One phenylalanine sits at the heart of this site. It lies on a helix of the target, general odorant-binding protein 1 from Ditrysia (the group that holds most moths and butterflies), and all three binding loops of the starting binder, a nanobody, touch it. Everything said below about structure and binding is computed; none of it has been measured.

Target sequence: MWFTSQRDISGTSERRAAPAAGYMSARRAGPAVRSSMTPTTLVLALGLAAALADVNVMKDVTLGFGQALDKCRQESDLTEEKMEEFFHFWRDDFKFEHRELGCAIQCMSRHFNLLTDSSRMHHDNTEQFIQAFPNGEVLARQMVSLIHGCEKQFDHEEDHCWRILHVAECFKQACVQHGVAPTMEMMMTEFIMEAEAR
Starting binder sequence: QVQLVESGGGSAQPGGSLRLSCAVSGSSSFMEVLGWFRQAPGKQRELVARIIRMNREINYADSVKGRFTISRDNGWNTVYLQSNSLKPEDSAVYYCNVITFDVEERRPAAYWGQGTQVTVSS

Structure prediction before any mutation:
């Protein structure tokens, strides 16, 4: 599992290299090698920071939405095994093959008042839900737009659980395509680091 | 609101055992990290053992490997530390720790118990 690779990172140690090795080549009479940020370097650095901010918003939204999972597990007949699979929603190999997952998503969405009476996304409530997360206003309109686009593809499906599950799969693929989907490694690493930094 | 209550501390002889328990309530269940830290007088708090719920990974401090075992109940409502082959240097206040999502701040946060004293006679 890709969570196991974090142990390997721990085994390689983030301990800094011995300082003695670093001074040998840096002393060559290169006085003007003090790099200033070129416009290209600055643009790349700013782009990376913006991309990480969007992924962090999606991480927090996922965590917040997932808080309803345990309550909704019983109502959707979700087995403990399938609930544990849901922890790995953002993995590349996550399967959207069980109707109960769609029923769980429906239940969680209703818990936060994110659905209309026809079990479709409530536009304003969903936008407000996302905006309430740190920096969520940056991503809220994009996420709502992606969900809307996905819902149109499955308008004809009468079974609400299957429809919602197919919309969730479409939404995940769209998030990956737009570079706003977190990885499971990032989910775990940032979760611990953020809590420990406080 | 997350609440953590430790129990099972006390006195032991060198080579003895203690089982610490921590009752966890009010935690969201999606992503959690449960653990034990300790702090001896005049020293900084240090990690003893931790379980990462998402992948079941367990980490131990080098000083307790092979002697201490962290575990939990099936519902993740109680985390345990079985502390065997106790040494005088294991004497410290032991703290239960949970990392979970804070509903009000909408971000990850760490929560701490009040601590339980473990004293191993020298």
């Amino acid at each position: 599992m890709w969570f196991t690779s974090q142990r390997d990172i721990s085994g390689t140690s983030e301990r800094r290299a011995a300082p003695a090795a670093g001074y040998m080549s840096a002393r060559r009479a290169g006085p003007a090698v003090r790099s200033s940020m070129t416009p290209t370097t600055l643009v790349l650095a700013l782009g990376l920071a913006a991309a990480l901010a969007d992924v962090n918003v999606m991480k927090d939204v996922t965590l917040g939405f997932g808080q309803a999972l345990d309550k909704c597990r019983q109502e959707s007949d979700l087995t403990e095994e399938k609930m544990e699979e849901f922890f790995h929603f953002w993995r590349d190999d996550f399967k959207f093959e069980h109707r109960e997952l769609g029923c769980a998503i429906q239940c969680m969405s209703r818990h936060f008042n994110l659905l209309t009476d026809s079990s479709r996304m409530h536009h304003d409530n969903t936008e407000q839900f996302i905006q309430a997360f740190p920096n969520g206003e940056v991503l809220a309109r994009q996420m709502v737009s992606l969900i809307h686009g996905c819902e149109k593809q499955f308008d004809h499906e009468e079974d609400h659980c299957w429809r919602i599950l197919h919309v969730a799969e479409c939404f995940k693929q769209a998030c990956v395509q737009h570079g706003v989907a977190p990885t499971m490694e990032m989910m775990m690493t940032e979760f611990i680091m953020e809590a420990e930094a406080r | 609101q997350v609440q953590l209550v430790e129990s099972g501390g006390g006195s032991a002889q060198p080579g003895g055992s203690l089982r610490l328990s921590c009752a966890v309530s009010g935690s969201s269940s999606f992503m959690e990290v449960l653990g034990w830290f300790r702090q001896a007088p005049g020293k900084q708090r240090e990690l003893v053992a931790r379980i990462i719920r998402m992948n079941r990974e367990i980490n131990y401090a080098d000083s307790v490997k092979g002697r201490f075992t962290i575990s939990r109940d099936n519902g993740w409502n109680t985390v345990y530390l079985q502390s065997n082959s106790l040494k005088p240097e294991d004497s410290a206040v032991y703290y239960c720790n949970v990392i979970t999502f804070d509903v009000e701040e909408r971000r990850p946060a760490a929560y701490w118990g009040q601590g339980t004293q473990v004293t191993v006679s020298s």

Residues are numbered sequentially along each chain, not by an antibody scheme. The phenylalanine is the target's Phe191. In the starting model, the binder's Met31 and Val33 (first loop, CDR1), Met54 (second loop, CDR2), and Ile99 and Pro108 (third loop, CDR3) all lie against it. Close by, the target offers more greasy surface, including Leu63, Phe87, Met184 and Met188, and a scatter of acids: Asp70, Glu80, Glu84, Glu190, Glu194 and Glu196. The binder's Arg50 forms a salt bridge with Glu196, and its Arg56 forms one with Glu84.

Each round makes one or two substitutions in the baseline, the best design so far. A variant predicted to be better becomes the new baseline; otherwise the baseline stays. Try to answer each question before reading on.

Is the variant with phenylalanine 30 to leucine and methionine 31 to leucine worse at binding the target than the baseline?

Yes, it is predicted to be far worse, and the baseline stays. Both residues are in CDR1. In the baseline, the binder's Phe30 nestles among the target's Thr62, Leu63, Gly66, Leu69 and Phe87, while Met31 meets Leu63, Met187 and Phe191. The variant's pose is too uncertain to read new contacts from. Leucine is still greasy but lacks phenylalanine's aromatic ring, which may matter here, though the pair cannot be split into separate effects.

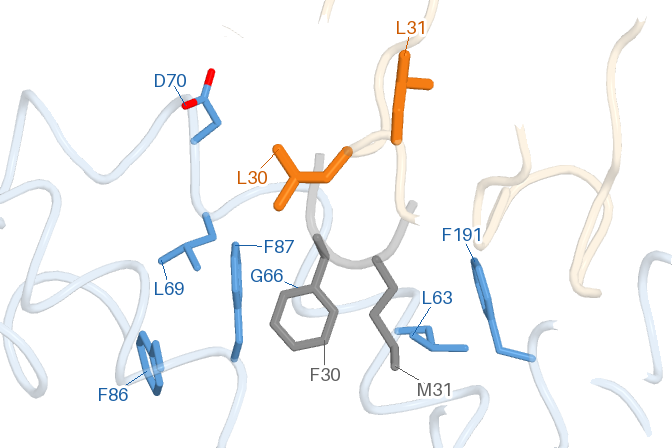
Close-up of phenylalanine 30 to leucine and methionine 31 to leucine, the variant laid onto the earlier design's pose, with the old side chains gray, the new ones orange, and target residues including Leu63, Phe87 and Phe191 blue. The close-ups each come from a single predicted structure, whose polar contacts are dashed; some don't hold up in repeat predictions, and the text doesn't count them.

What happens to binding when methionine 31 becomes isoleucine and methionine 54 becomes tyrosine?

It likely goes down, so the baseline is unchanged. In CDR1, Ile31 loses the steady contacts that Met31 had with the target's Leu63, Met187 and Phe191. In CDR2, Tyr54 trades Met54's contact with Phe191 for contacts with Met184 and Glu185, keeping Met188. The binder shifts on the target, and Phe30 lets go of Phe87. The weaker prediction may reflect lost greasy contact around Phe191, but the two substitutions share the blame.

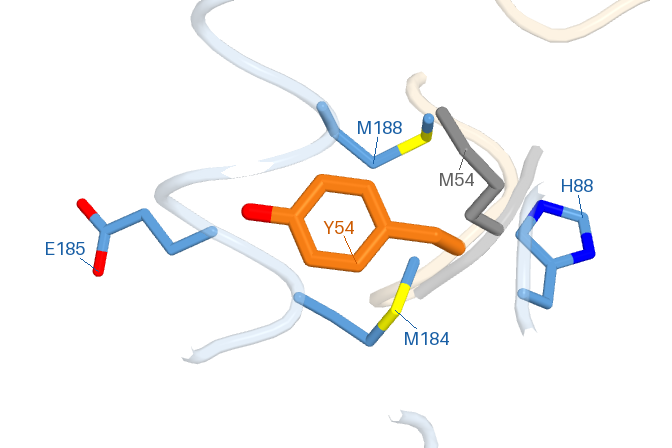
Close-up of methionine 54 to tyrosine, the old binder laid onto the new pose, with the target's His88, Met184, Glu185 and Met188.

I'm worried threonine 100 to valine might wreck binding. Should I be?

No, it seems to leave binding about where it was, and the baseline stays. Residue 100 is in CDR3, where the binder's threonine only grazes the target's Phe191. Valine, similar in size but without the hydroxyl, does the same. The pose moves a little, and the binder's Val103 picks up contact with Gln67, with no predicted benefit. A side chain that touches so little probably has little to win or lose.

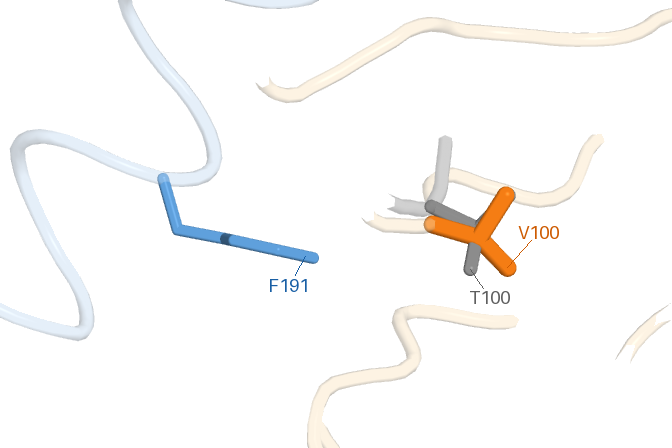
Close-up of threonine 100 to valine, with the target's Phe191.

True or false: isoleucine 99 to valine would boost the binder's affinity for the target.

True, affinity is predicted to go up, and Val99 is carried forward. This CDR3 side chain sits between the target's Phe191 and Ala195. Valine is one carbon smaller than isoleucine, yet it keeps both contacts and adds Glu194. Elsewhere, the binder's Phe37 now reaches Ala195 and Ala110 reaches Glu194, while Val33 gives up Ile192. A slightly slimmer side chain may let the surroundings settle closer, though that is only an inference.

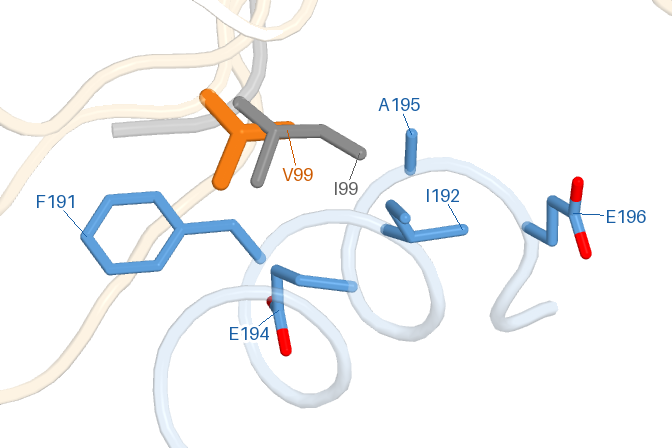
Close-up of isoleucine 99 to valine, with target residues including Phe191, Glu194 and Ala195.

What's the likely effect of phenylalanine 101 to isoleucine?

Likely a large loss in binding, so the baseline with Val99 stands. Phe101, in CDR3, lies against the target's Leu63, Gly64 and Gln67. With isoleucine, the model does not settle on a trustworthy pose, so its contacts say nothing useful. Isoleucine is greasy too, which suggests that the flat aromatic ring, and not greasiness alone, is what this position needs.

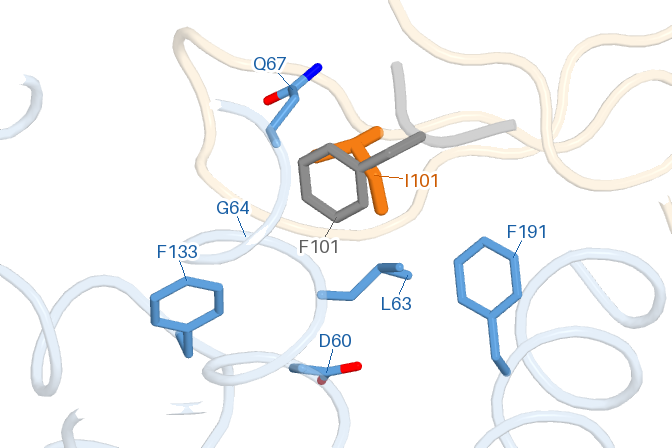
Close-up of phenylalanine 101 to isoleucine, with target residues including Leu63, Gly64, Gln67 and Phe133.

Is the serine 29 to arginine variant worse at binding the target than the baseline?

No, it is predicted to be better, and Arg29 joins Val99 in the baseline. Serine at this CDR1 position hardly reaches the target's Gln67 and Asp70. Arginine is long and positively charged, and it forms a salt bridge with the negative Asp70, the likeliest reason for the gain. The binder's Phe30 also gains contact with Leu63, and the backbone of Met54 hydrogen-bonds to His88, although Met54 loses Phe87.

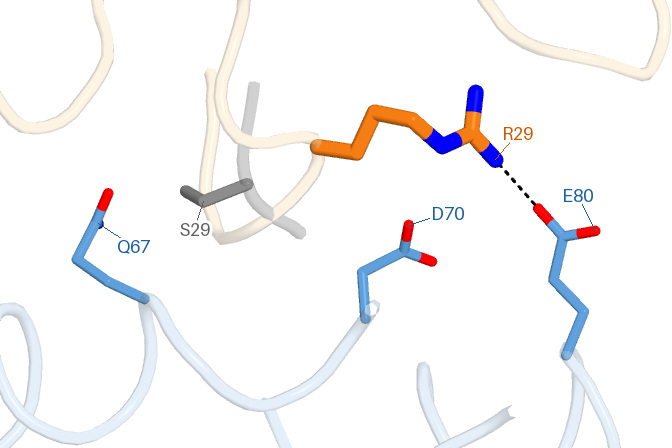
Close-up of serine 29 to arginine, with the target's Gln67, Asp70 and Glu80.

What happens to binding when valine 33 becomes alanine and asparagine 97 becomes isoleucine?

It likely goes down, and the baseline holds. Val33, in CDR1, rests against the target's Phe191; the smaller Ala33 touches Ile192 instead. Asn97, in CDR3, only brushes Ala195, whereas Ile97 settles against Glu196, a poor match of greasy with charged. The whole binder also takes up a different pose. Either substitution, or both, could be behind the drop.

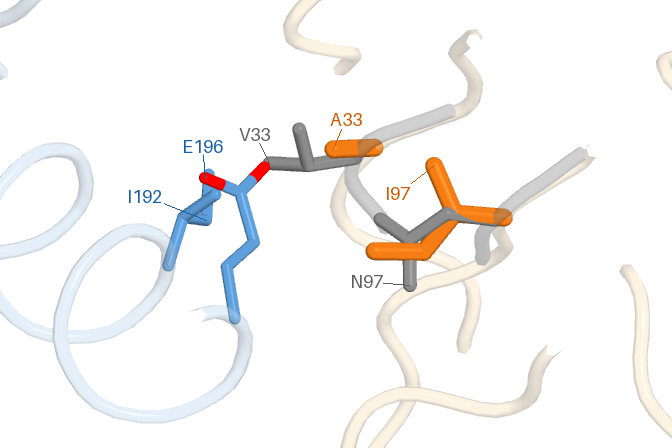
Close-up of valine 33 to alanine and asparagine 97 to isoleucine, the old binder laid onto the new pose, with the target's Ile192 and Glu196.

I'm worried arginine 107 to glycine might wreck binding. Should I be?

Yes, binding is predicted to worsen, so Arg107 stays. In the baseline, this CDR3 arginine makes a salt bridge with the target's Glu190. Glycine has no side chain to replace it, and no steady contact remains. Three other binder contacts go as well: Phe37 with Glu196, Arg50 with Ile192, and Arg106 with Ala132. Losing a positive charge beside an acid is the simplest explanation.

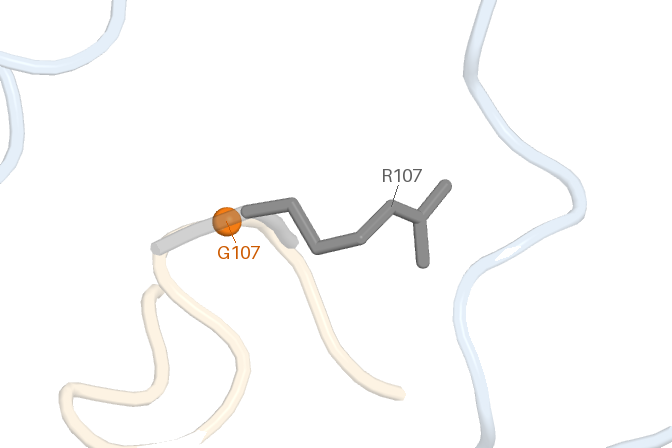
Close-up of arginine 107 to glycine, the old binder laid onto the new pose, with no target residue close enough to be drawn.

True or false: asparagine 55 to methionine would boost the binder's affinity for the target.

False; affinity is predicted to fall a long way, and the baseline is kept. On local contacts alone this is surprising. Asn55, in CDR2, touches the target's Met188, and Met55 touches both Met184 and Met188. Farther off, however, the binder's Phe30 loses Leu63 and Leu69, and Met31 loses Leu63, while Glu32, Met54 and Arg56 gain contacts. The contacts do not fully explain so large a drop.

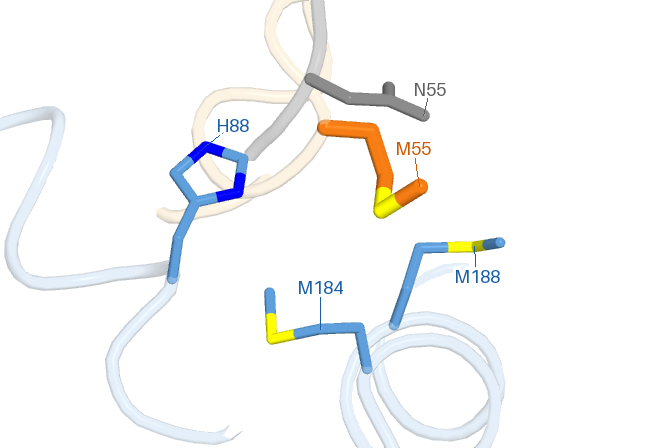
Close-up of asparagine 55 to methionine, with the target's His88, Met184 and Met188.

What's the likely effect of methionine 54 to aspartate?

Likely a large loss in binding, and the baseline remains. Met54, in CDR2, lies against the target's Met184, Met188 and Phe191, and its backbone hydrogen-bonds to His88. Asp54 gives all of that up for a salt bridge with the target's Arg91. The new charge pair apparently does not pay for the greasy contact lost, which is reasonable for a small, charged side chain placed in a patch of methionines.

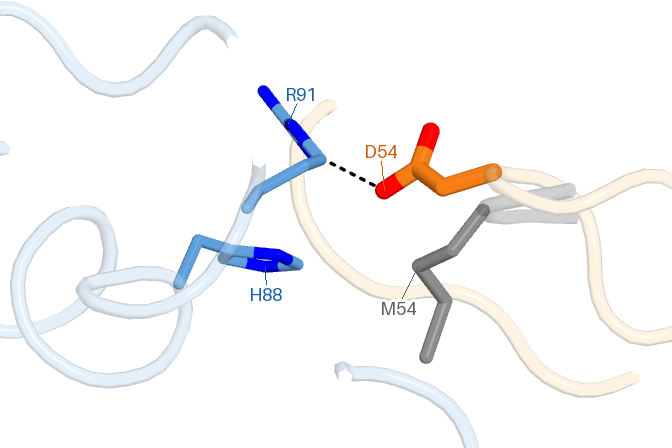
Close-up of methionine 54 to aspartate, the old binder laid onto the new pose, with the target's His88 and Arg91.

Is the arginine 53 to proline variant worse at binding the target than the baseline?

Yes, it is predicted to be far worse, and Arg53 stays. This CDR2 arginine makes salt bridges with the target's Glu80 and Glu84 and also lies along Phe87. Proline is short and uncharged, so both bridges vanish and only a faint touch on Phe87 is left. New contacts from the binder's Ser28 to Gln67 and Pro108 to Glu194 do not make up for it. The lost positive charge is the likely cause.

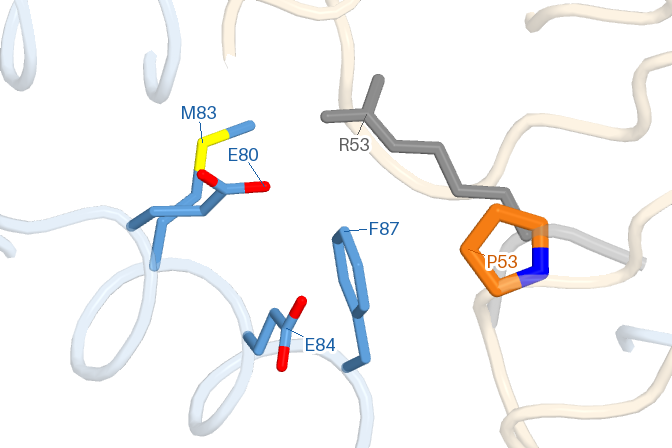
Close-up of arginine 53 to proline, with the target's Glu80, Met83, Glu84 and Phe87.

What happens to binding when serine 28 becomes aspartate?

It likely goes down, and by a lot, so the baseline does not change. Ser28, in CDR1, has only a light touch on the target's Gln67, and Asp28 has no steady contact at all. The pose shifts, and the binder's Phe30 loses Leu63 and Gly66 while Met31 loses Leu63. A negative charge is an unpromising addition near the target's Asp70, but the contacts at residue 28 itself are too slight to account for the size of the fall.

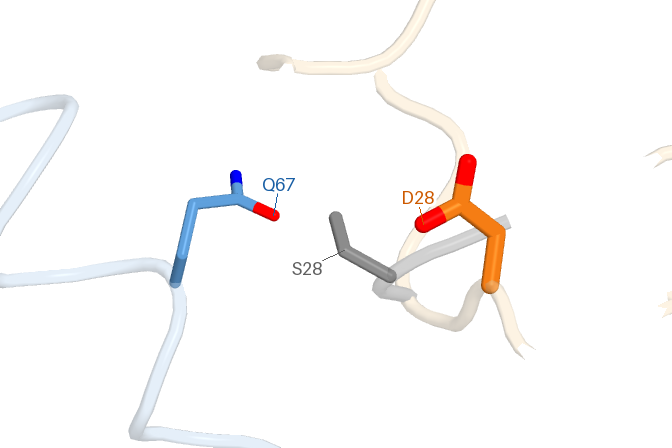
Close-up of serine 28 to aspartate, with the target's Gln67.

I'm worried arginine 56 to leucine and arginine 106 to lysine might wreck binding. Should I be?

No, together they should enhance it, and both are carried forward into the baseline. In CDR2, Leu56 abandons the salt bridge that Arg56 made with the target's Glu84 and finds no steady contact of its own. In CDR3, Lys106 keeps the positive charge and the same contacts with Ala132 and Phe133. The binder's Phe30 also gains Phe86. The contacts do not show why the pair is predicted to help, or which of the two matters.

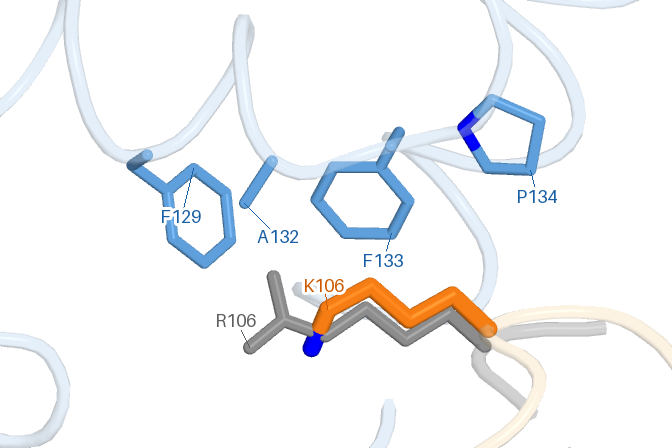
Close-up of arginine 106 to lysine, with the target's Phe129, Ala132, Phe133 and Pro134.

True or false: arginine 53 to phenylalanine would boost the binder's affinity for the target.

False; affinity is predicted to go down sharply, and the baseline stays. In the present baseline, Arg53 lies against the target's Phe87. Phe53, despite being aromatic itself, only skims that ring. The binder's Met31 also loses Phe87, and Phe37 loses Ala195. As with proline here, the substitution removes a positive charge from the neighborhood of Glu80 and Glu84, which may be the common thread.

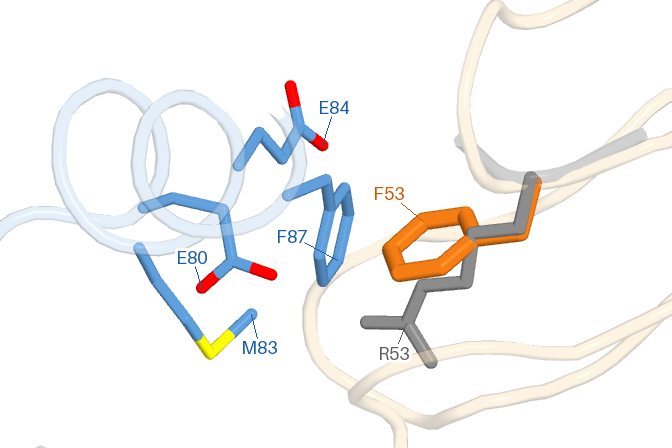
Close-up of arginine 53 to phenylalanine, with the target's Glu80, Met83, Glu84 and Phe87.

What's the likely effect of arginine 29 to tyrosine?

Likely a loss in binding, so Arg29 is kept. Tyr29 still lies against the target's Asp70 and even adds Met83, while the pose shifts. More contact does not bring a better prediction here. What tyrosine lacks is the positive charge, which suits the acidic Asp70, and that is the probable reason.

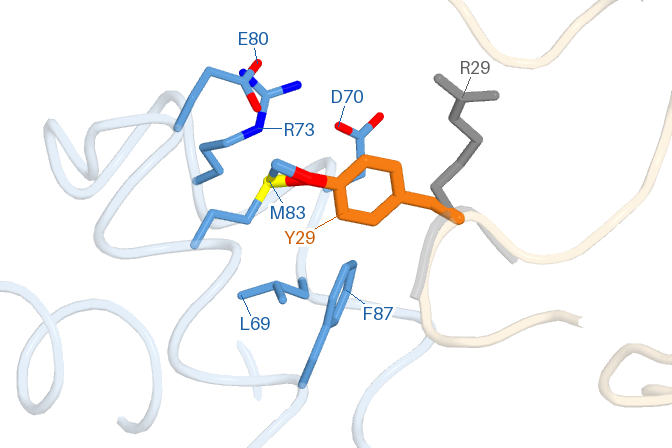
Close-up of arginine 29 to tyrosine, with target residues including Leu69, Asp70, Glu80 and Met83.

Is the variant with phenylalanine 30 to valine and methionine 54 to phenylalanine worse at binding the target than the baseline?

Yes, it is predicted to be far worse, and the baseline is unchanged. Phe30 lies among the target's Leu63, Gly66, Leu69, Phe86 and Phe87; the much smaller Val30 keeps no steady contact. Phe54 touches Met184 and Glu185 but loses Met188, Phe191 and the backbone hydrogen bond to His88. The binder adopts a different pose. Lost greasy contact is a fair inference, but the shares of the two substitutions remain unknown.

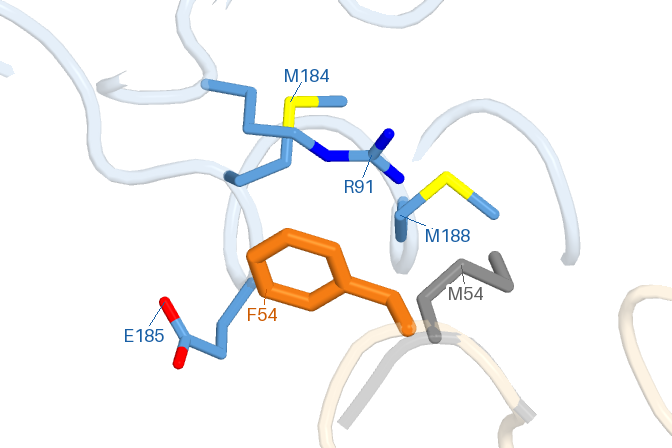
Close-up of methionine 54 to phenylalanine, the old binder laid onto the new pose, with the target's Arg91, Met184, Glu185 and Met188.

What happens to binding when serine 28 becomes methionine?

It likely goes down, again by a lot, and Ser28 stays. The serine has just its light touch on the target's Gln67, and the methionine variant gives no pose reliable enough to interpret. Methionine is far bulkier and greasier than serine, so it may not fit here, but the contacts cannot confirm that.

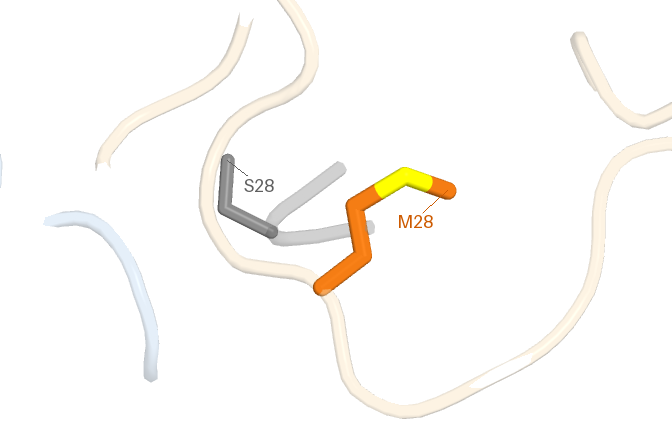
Close-up of serine 28 to methionine, the variant laid onto the earlier design's pose, with no target residue close enough to be drawn.

I'm worried arginine 29 to phenylalanine and isoleucine 52 to aspartate might wreck binding. Should I be?

Yes, binding is predicted to worsen greatly, and the baseline stands. Phe29 loses the contact that Arg29 had with the target's Asp70. In CDR2, Ile52 touches Met188 and Ile192, but Asp52 keeps only Met188. The pose shifts, and the binder's Phe30, Met31 and Phe37 each lose a contact. A charge lost beside an acid and a charge placed among greasy residues could both hurt; this round cannot separate them.

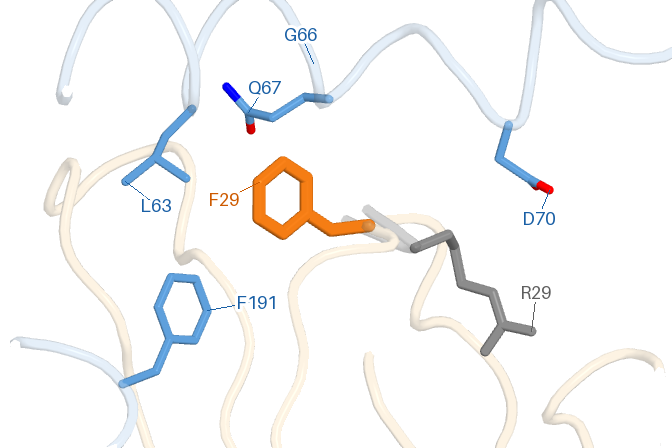
Close-up of arginine 29 to phenylalanine, with target residues including Leu63, Gly66, Gln67 and Asp70.

The overall best is therefore the baseline carrying arginine 29, leucine 56, valine 99 and lysine 106. It is predicted to bind far better than the starting design, and its modelled interface is confident.

Final binder sequence: QVQLVESGGGSAQPGGSLRLSCAVSGSSRFMEVLGWFRQAPGKQRELVARIIRMNLEINYADSVKGRFTISRDNGWNTVYLQSNSLKPEDSAVYYCNVVTFDVEEKRPAAYWGQGTQVTVSS

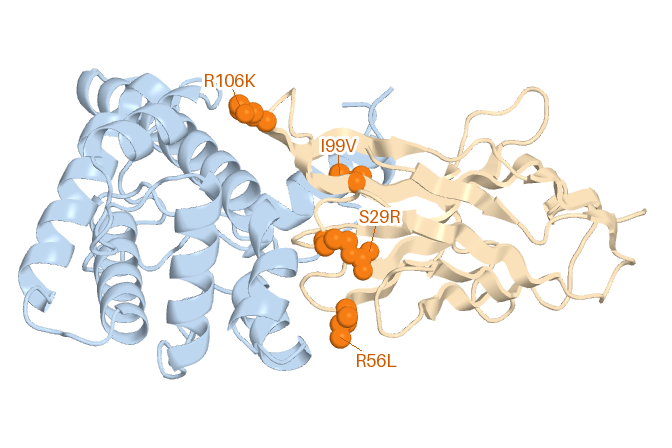
The whole final complex, with the target pale blue, the binder pale orange, and the side chains that differ from the start shown as orange spheres.

What does this target want from a binder? First, the predictions favor a greasy core around the target's Phe191. Binder residues Met31, Val33, Met54, Val99 and Pro108 meet it there, with Ile52 alongside on Met188 and Ile192. At position 54, aspartate on its own is predicted to be very costly; tyrosine and phenylalanine also fared poorly, but only in company with other changes. At position 99, valine is favored over isoleucine.

Second, they favor aromatic rings at the edge of that core. Phe101 should stay aromatic, since isoleucine alone is predicted to cost a great deal. Phe30 probably should too, though leucine and valine were each tried there only alongside another substitution.

Third, they favor positive charge facing the target's acids. Arginine at 29 suits Asp70 better than serine or tyrosine does, arginine at 53 is preferred to proline or phenylalanine near Glu80 and Glu84, and arginine at 107 is preferred to glycine near Glu190 and Glu194. Arg50 bridges Glu196 but was never varied. Not every charge is needed: the design that lost Arg56 is predicted to be better, though lysine 106 arrived with it.

Finally, some positions punish change without explaining themselves. Serine 28 tolerates neither aspartate nor methionine in these predictions, and asparagine 55 does not tolerate methionine, even though the new side chain touches more of the target. Position 100 seems indifferent between threonine and valine. What to avoid, then, is acid in the greasy core, the loss of arginines that face acids, and the assumption that added contact or added grease must bring a better predicted affinity.